Scientist: What surface does this antibody Fv cover on its target, a bacterial DUF1311 domain-containing protein?

The target is: MRKLLFLLLLFPIFSVRAAEPEILCPGQNTVEMRWCASKGLEESRRALKEQLPQEILEKWEQVTKDVCSVAHAPYREGTIYPQMVVGCDDRLNRVLLEEFRRLGS

The starting design is: VH: QVQLVQSGAEVKKPGASVKVSCKASGYTFTSYNINWVRQATGQGLEWMGWIYIKTGLTGYAQKFQGRVTMTRNTSISTAYMELSSLRSEDTAVYYCARSLSEDNILILAYWGQGTTVTVSS VL: QSVLTQPPSVSAAPGQKVTISCSGSSSNIGDFAVSWYQQLPGTAPKLLIYDNNKRPSGIPDRFSGSKSGTSATLGITGLQTGDEADYYCGTEDGYLKPIWVFGGGTKLTVL

This is the structural model for those sequences.
């Protein structure tokens, strides 16, 4: 019974580093949409880090950034471009994660 | 007419903190972003960070991460920049600037008059 | 050190033309729009050019901007003594959160 007291220290800590502003995703303007896209990318990158060696993840991210920059080049001059590239990176990460999930089932 | 009026000059000792204010008028304060830029005497412009006034979300230049805090008080239309652990190399003029449009953070269309901060030992 | 490289100084006579270069990389100028700022002696900076080549209201058309690849250029024609100032380019250099960078600045002398 004395060993059960140590289990209370194992609860995962969700994103408690700073109080995040309340933004309803996907956002109402380009500032908010960029914030929302960044949060999505952080999540999918974290998940890929559990599946890939660091060296492979770095190569993947360099290639996907380049591909996504090319794919969204017509919007390069607009305020929406950064979140389009980030959203593209996140989407490609999630396609790759789907492949890993399929293999592990 | 858009106007940004900053607080007066400050003289500080190394290790202290400084908090510069930027009072906005002539527009809807919560609809735009404020950036902070500094310039040491005879040097170039150095971007410090932005604050999204609507929510208080911030983005800081890596150089200032951990020493800078940008805040606002929407009831008095005022933005603030606080820099801690001051050193002599922090001696500069500090500017606030408003973004060009609601959809842009970083195109700096309207500038405050600047606030001189002197850090001397 | 600035990731955007500008010449430290340029000079020309009244009535002449100058160009001021701004060299960056694919992660900044290559992917993001460039702005230019004028700083007259003893004053706050002023926006001259945004979105690579657009002028805010009140900026005369003798100021122009362009971008090619990872470089941007500010052009000033019909130089006047009142154009003597420091000129800064700037652009974004971050996707996750907007991160701004300025060039080191260029001092224009009109002689």
């Amino acid at each position: 019974m004395r060993k059960l007291l140590f289990l209370l220290l194992l609860f995962p800590i969700f994103s408690v580093r700073a109080a995040e502003p309340e933004i309803l995703c996907p956002g109402q303007n380009t500032v908010e949409m960029r914030w929302c896209a960044s949060k999505g990318l952080e999540e999918s990158r974290r998940a890929l880090k559990e599946q890939l060696p660091q060296e492979i993840l770095e190569k993947w991210e360099q290639v996907t950034k380049d591909v996504c920059s090319v794919a969204h080049a017509p919007y390069r001059e607009g305020t929406i471009y950064p979140q389009m590239v980030v959203g593209c990176d996140d989407r490609l990460n999630r396609v790759l994660l789907e492949e890993f999930r399929r293999l592990g089932s | 007419q858009v106007q940004l009026v900053q607080s007066g000059a400050e003289v500080k000792k190394p290790g202290a903190s400084v908090k510069v204010s930027c009072k906005a008028s002539g527009y809807t304060f919560t609809s735009y972003n404020i950036n902070w830029v500094r310039q040491a005497t005879g040097q170039g412009l150095e971007w410090m960070g932005w604050i999204y006034i609507k929510t208080g979300l911030t983005g800081y230049a890596q150089k200032f991460q951990g020493r800078v805090t940008m805040t606002r008080n929407t009831s008095i239309s005022t933005a603030y920049m606080e820099l801690s652990s001051l050193r002599s190399e922090d001696t500069a003029v500090y500017y606030c600037a408003r973004s060009l449009s609601e959809d842009n953070i970083l195109i700096l269309a309207y500038w405050g008059q600047g606030t001189t901060v002197t850090v001397s030992s | 050190q600035s990731v955007l490289t500008q010449p430290p100084s340029v000079s020309a006579a009244p009535g002449q033309k100058v160009t001021i270069s701004c060299s960056g990389s694919s992660s900044n100028i290559g992917d993001f729009a460039v702005s230019w700022y004028q700083q007259l002696p003893g004053t706050a900076p002023k926006l001259l050019i945004y979105d690579n080549n657009k002028r805010p209201s009140g900026i005369p058309d003798r100021f122009s901007g362009s971008k090619s690849g990872t470089s941007a250029t500010l052009g000033i024609t019909g130089l006047q003594t009142g154009d003597e100032a420091d000129y800064y380019c700037g652009t974004e250099d971050g996707y996750l959160k907007p991160i701004w960078v300025f060039g080191g600045g260029t001092k224009l002398t009109v002689l």

Colleague: A mostly helical patch with adjoining loops, mixing charged and hydrophobic side chains. All structures and binding effects here come from computation, not measurement. Numbering is sequential along each chain. Binder residues are marked heavy or light, and the rest are the target's.

Scientist: What happens with phenylalanine in place of heavy Tyr52 and lysine in place of heavy Asp103?

Colleague: The tyrosine hydrogen-bonds to Asn29 and Glu32 and rests against Val31 and Glu32, while the aspartate has a backbone hydrogen bond with Thr30. Computed binding goes down sharply. No reliable complex emerges, and neither change can be blamed alone.

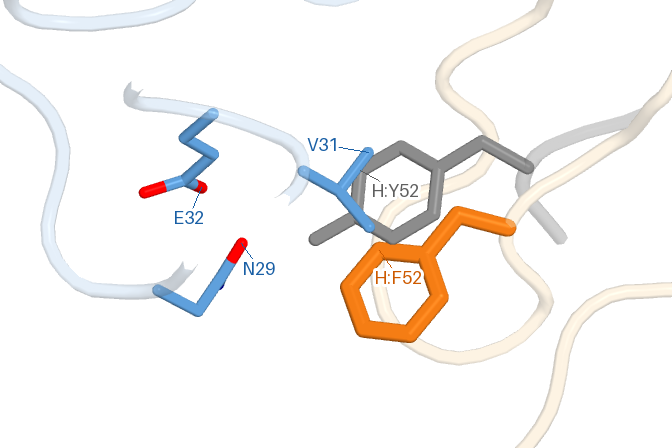
Phenylalanine (orange) in place of heavy Tyr52 (gray), with target Asn29, Val31 and Glu32 (blue). Here and below, any dashes link polar atoms that lie close in one sampled model; the description keeps to bonds found in a majority of the models.

Scientist: And tryptophan in place of heavy Tyr52, with aspartate in place of light Pro98?

Colleague: The proline lies against Arg34, and the tyrosine has those same contacts. This mutant is predicted to bind far worse. Its placement is uncertain, so contacts cannot explain why.

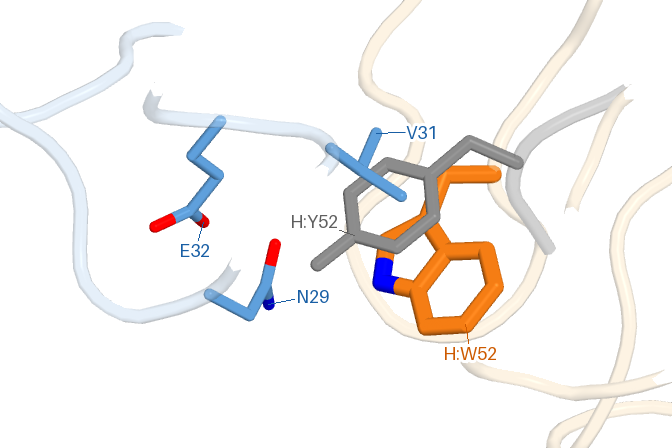
Tryptophan in place of heavy Tyr52, with target Asn29, Val31 and Glu32.

Scientist: What about isoleucine in place of light Glu92?

Colleague: The glutamate forms a salt bridge with Arg34. Predicted affinity falls steeply, with no dependable binding position. Isoleucine cannot pair with arginine's positive charge, so this lone change suggests the bridge is an anchor.

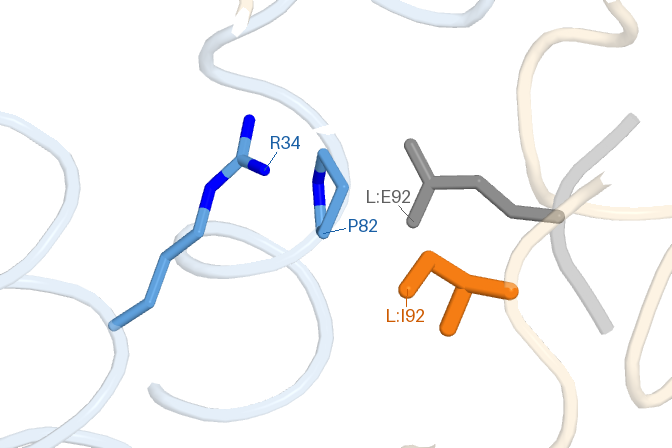
Isoleucine in place of light Glu92, with target Arg34 and Pro82.

Scientist: Glutamate in place of light Asp31, plus alanine in place of light Tyr95?

Colleague: The aspartate pairs with Lys65, and the tyrosine nestles against Lys65, Val85 and Val86. The mutant comes out far behind in the prediction, without a convincing fit. Losing the ring probably leaves a hollow, though the longer acid may also hurt.

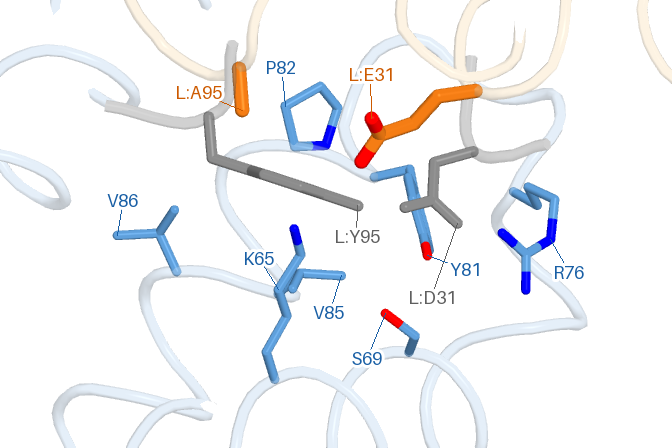
Alanine in place of light Tyr95 and glutamate in place of light Asp31, with target Lys65, Val85 and Val86.

Scientist: How does histidine in place of light Ala33 fare?

Colleague: The alanine only grazes Glu77. Computed binding is about level. Histidine presses against Glu77 and hydrogen-bonds to its side chain and backbone, but light Asn52 loses its bond there and heavy Leu57 leaves Pro21, perhaps cancelling the gain.

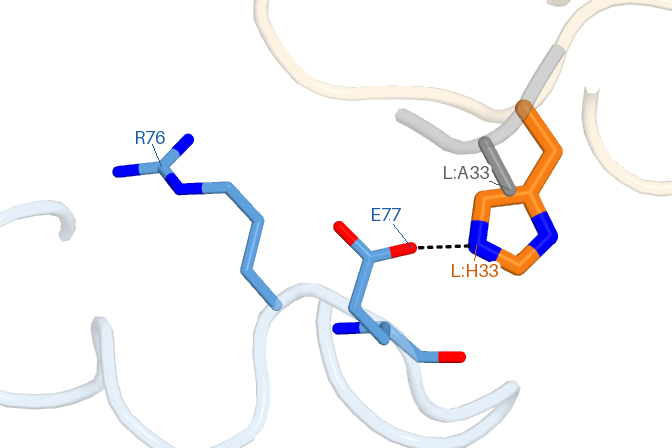
Histidine in place of light Ala33, with target Arg76 and Glu77.

Scientist: Threonine in place of light Ser27?

Colleague: The serine hardly reaches Lys65. Predicted affinity scarcely moves. Threonine finds no lasting contact, and light Gly30 loses its backbone hydrogen bond with Arg76, suggesting that bond matters little.

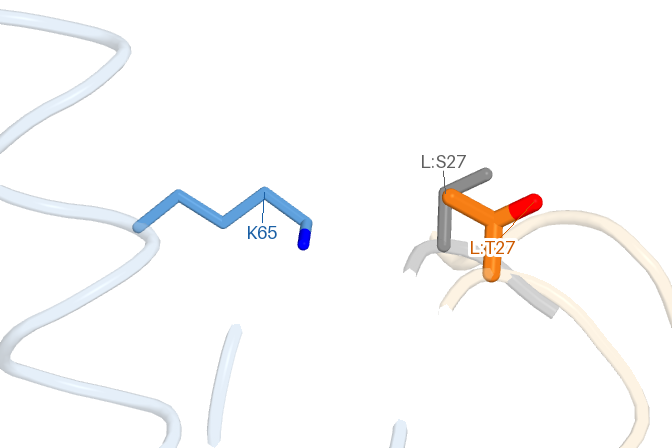
Threonine in place of light Ser27, with target Lys65.

Scientist: What of threonine in place of heavy Leu57 and glutamine in place of light Lys97?

Colleague: The leucine contacts Pro21 and Trp35, and the lysine skims Arg34 and Trp35. The prediction is roughly a tie, so the starting design remains the baseline. Threonine keeps Trp35, glutamine hydrogen-bonds to Glu42, heavy Tyr52 reaches Ile23 and heavy Arg72 pairs with Glu20. Losing the Pro21 contact and light Gly94's backbone bond with Arg34 may offset these gains.

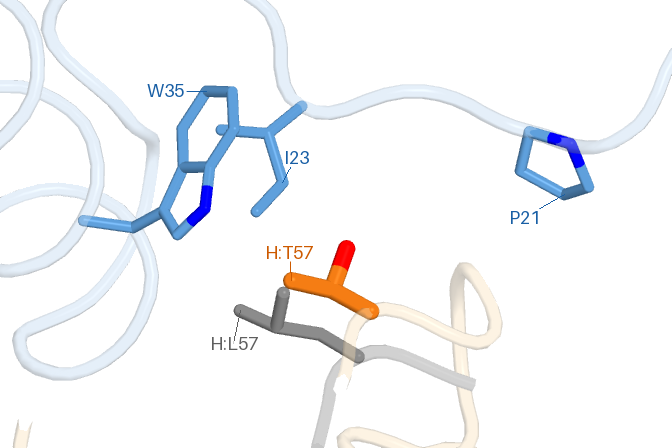
Threonine in place of heavy Leu57, with target Pro21, Ile23 and Trp35.

Scientist: Proline in place of heavy Glu102, with phenylalanine in place of light Tyr95?

Colleague: The glutamate just brushes Val31, while the tyrosine sits against Lys65, Val85 and Val86. Predicted affinity rises, making this the baseline. Proline also just brushes Val31. Phenylalanine fits against Lys65, Tyr81, Pro82 and Val85 and has a backbone hydrogen bond with Arg34, while light Gly30 loses its Arg76 bond. Better ring seating or a stiffer heavy loop could be responsible.

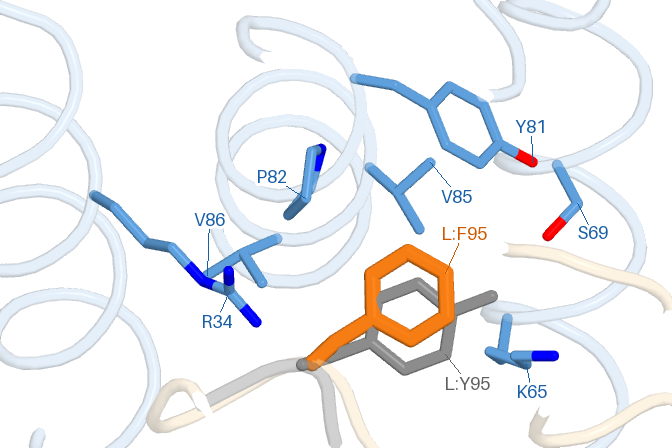
Phenylalanine in place of light Tyr95, with target Arg34, Lys65, Tyr81, Pro82 and Val85.

Scientist: And leucine in place of heavy Pro102, with serine in place of light Ala33?

Colleague: The old residues make marginal contact with Val31 and Glu77 respectively. Computed binding holds about steady, and the baseline stays. Leucine gains contact with Asn29 and a backbone bond with Thr30, to no evident benefit, while serine stays at Glu77's edge.

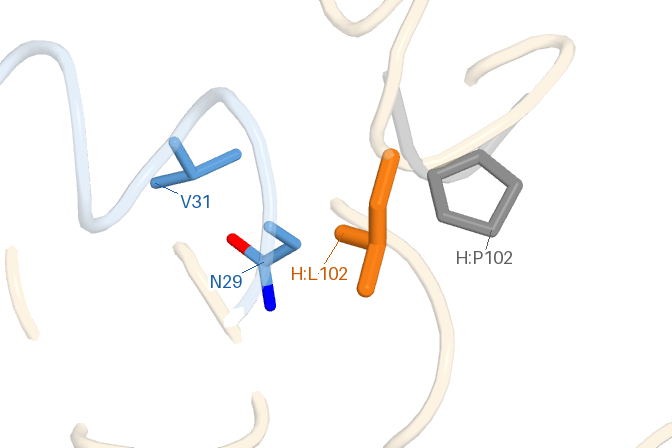
Leucine in place of heavy Pro102, with target Asn29 and Val31.

Scientist: Glycine in place of heavy Thr55, and tyrosine in place of light Phe95?

Colleague: The threonine leans on Pro21, and the phenylalanine occupies the patch around Pro82. This mutant is predicted to bind about equally and is not kept. Tyrosine retains phenylalanine's contacts, suggesting either ring suits. Glycine hardly meets the target, heavy Leu57 gains Ile23, and heavy Lys54 loses its salt bridge with Glu32.

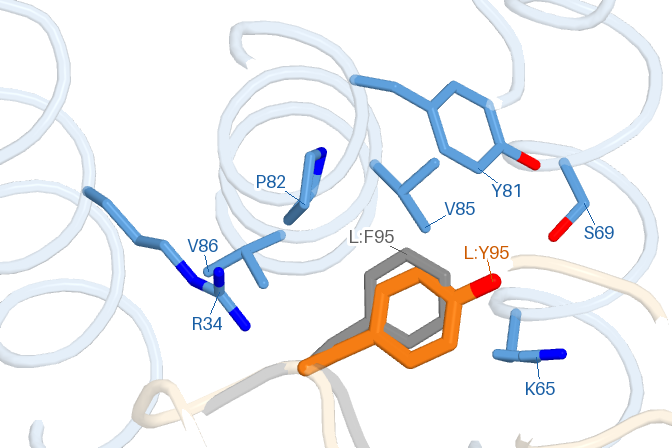
Tyrosine in place of light Phe95, with target Lys65, Tyr81, Pro82 and Val85.

Scientist: What about arginine in place of heavy Tyr52 and serine in place of light Asn52?

Colleague: The tyrosine bonds to Asn29 and Glu32, the asparagine to Glu77. This is expected to be a much weaker binder, with no trustworthy arrangement. A positive charge near Glu32 may be no substitute for the ring, though serine could contribute.

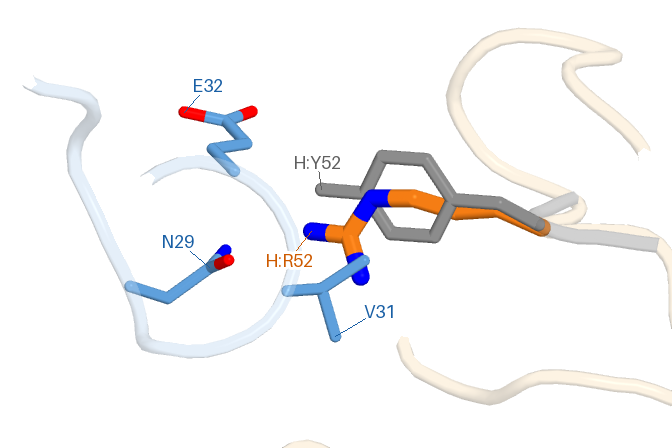
Arginine in place of heavy Tyr52, overlaid on the baseline's pose, with target Asn29, Val31 and Glu32.

Scientist: Alanine in place of light Asp31?

Colleague: In this baseline the aspartate forms salt bridges with Lys65 and Arg76. Computed binding goes down. Alanine merely grazes Arg76 and Tyr81, and light Phe95 loses its Arg34 bond and Pro82 contact. The acid probably both pairs with the charges and helps seat that ring.

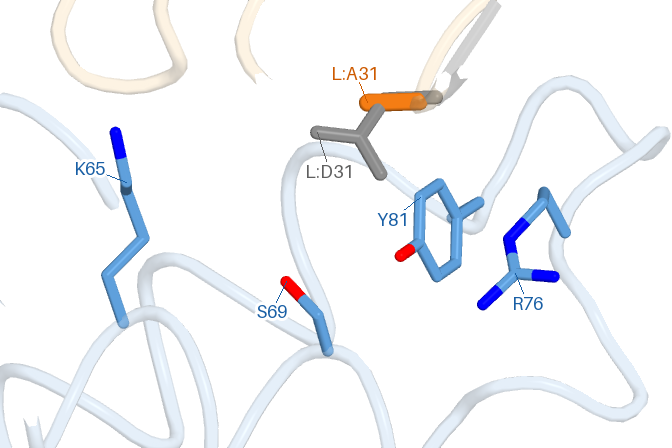
Alanine in place of light Asp31, with target Lys65, Arg76 and Tyr81.

Scientist: Alanine in place of heavy Leu57, with serine in place of heavy Asp103?

Colleague: The leucine rests on Trp35, and the aspartate lies against Thr30, hydrogen-bonding to its backbone and side chain. Predicted affinity falls a long way, leaving no credible complex. Either shortened side chain might fail to reach its partner.

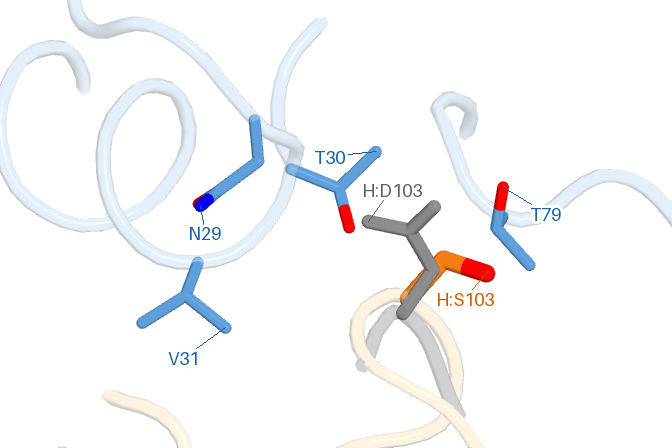
Serine in place of heavy Asp103, with target Thr30 and Thr79.

Scientist: How about valine in place of heavy Tyr52 and alanine in place of light Gly30?

Colleague: The tyrosine engages Asn29, Val31 and Glu32, whereas the glycine scarcely meets Arg76. The mutant is predicted to bind much worse and cannot be placed reliably. Valine lacks both ring and hydroxyl, a plausible cause, though not an isolated one.

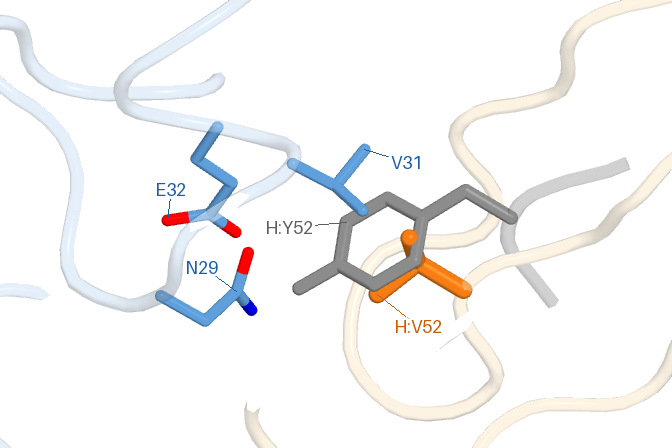
Valine in place of heavy Tyr52, with target Asn29, Val31 and Glu32.

Scientist: Threonine in place of heavy Asp103, plus leucine in place of light Gly30?

Colleague: The aspartate bonds to Thr30, and the glycine skims Arg76. This comes out behind in the prediction. Threonine only brushes Thr30, leucine only brushes Arg76, and light Asp31 gains contact with Tyr81. The lost Thr30 bonds seem the likeliest cost, but leucine may share it.

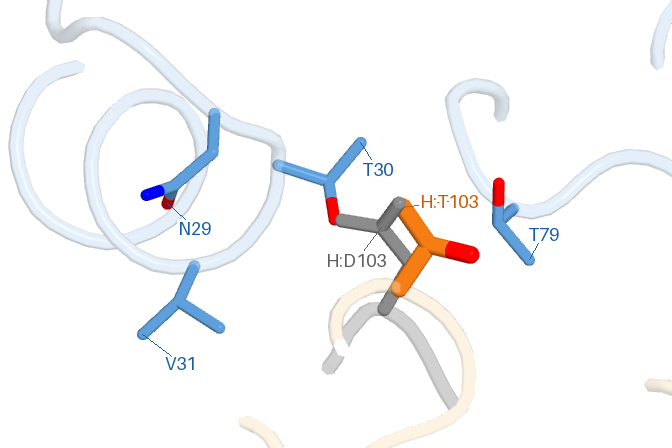
Threonine in place of heavy Asp103, with target Thr30 and Thr79.

Scientist: Histidine in place of heavy Tyr52, with alanine in place of light Phe95?

Colleague: The tyrosine holds Asn29, Val31 and Glu32, and the phenylalanine's ring meets Lys65, Tyr81, Pro82 and Val85. Computed binding goes down heavily, with no settled geometry. Disturbing either aromatic site could account for it.

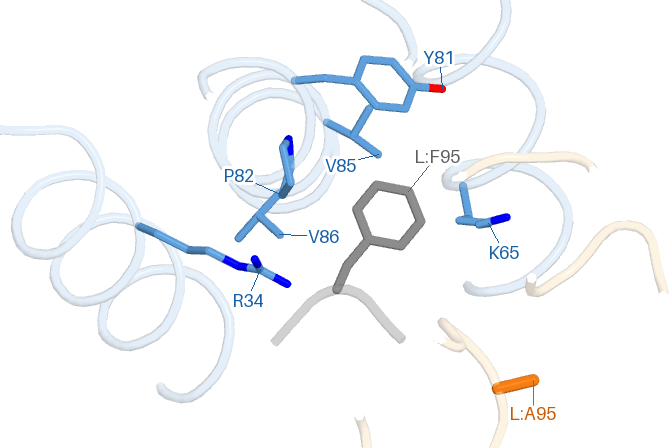
Alanine in place of light Phe95, overlaid on the baseline's pose, with target Lys65, Tyr81, Pro82 and Val85.

Scientist: And asparagine in place of heavy Ser31, with lysine in place of heavy Thr55?

Colleague: The serine has no stable target contact, and the threonine touches Pro21. This mutant is expected to be a stronger binder and becomes the baseline. Asparagine finds no partner either, while the new lysine takes over the Glu32 salt bridge from heavy Lys54. That bridge may be better placed, although neither change is tested alone.

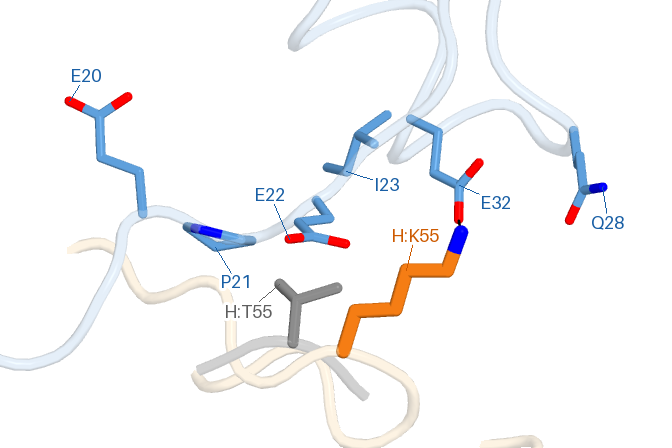
Lysine in place of heavy Thr55, with target Pro21, Ile23 and Glu32.

Scientist: Leucine in place of light Ala33?

Colleague: The alanine still only grazes Glu77. Computed binding goes up, and the change is kept. Leucine lies against Glu77, which loses its hydrogen bond with light Asn52 and its salt bridge with light Lys67. A nonpolar fit along glutamate's carbon chain may outweigh those losses, since polar histidine and serine bring no evident gain.

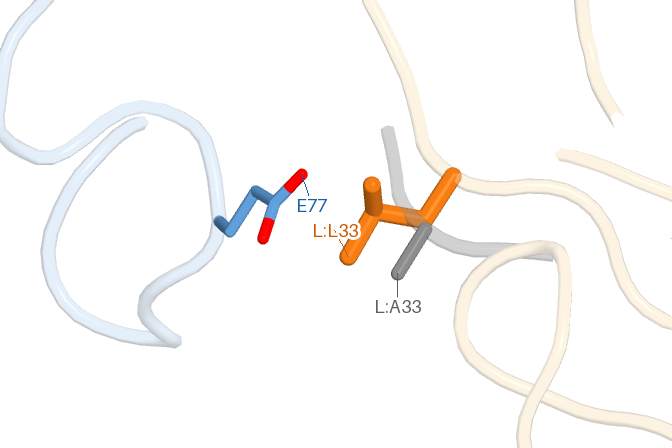
Leucine in place of light Ala33, with target Glu77.

Scientist: Which design is best overall?

Colleague: That one, which is predicted to bind far better than the start, with moderate confidence in its interface. It carries heavy Asn31, heavy Lys55, heavy Pro102, light Leu33 and light Phe95.

Its sequence is: VH: QVQLVQSGAEVKKPGASVKVSCKASGYTFTNYNINWVRQATGQGLEWMGWIYIKKGLTGYAQKFQGRVTMTRNTSISTAYMELSSLRSEDTAVYYCARSLSPDNILILAYWGQGTTVTVSS VL: QSVLTQPPSVSAAPGQKVTISCSGSSSNIGDFLVSWYQQLPGTAPKLLIYDNNKRPSGIPDRFSGSKSGTSATLGITGLQTGDEADYYCGTEDGFLKPIWVFGGGTKLTVL

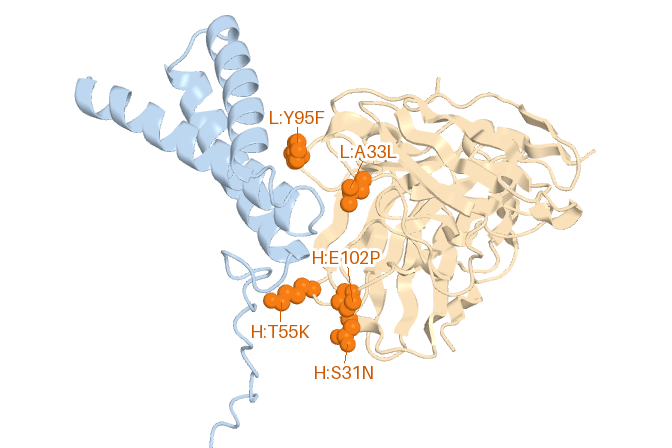
The final complex, target pale blue and binder pale orange, with side chains that differ from the start as orange spheres.

Scientist: So what does this target want from a binder?

Colleague: On the light chain, the predictions favor acids at 92 and 31, facing target Arg34 and Lys65, an aromatic ring at 95 against the target's Pro82 patch, and leucine at 33 beside target Glu77. On the heavy chain, where all the evidence comes from paired changes, they favor tyrosine at 52 and lysine at 55 around target Glu32, with aspartate at 103 against target Thr30. They argue against replacing that tyrosine, stripping those acids of their charge, or shrinking light 95 to alanine. Extra hydrogen bonds alone are no assurance of higher predicted affinity.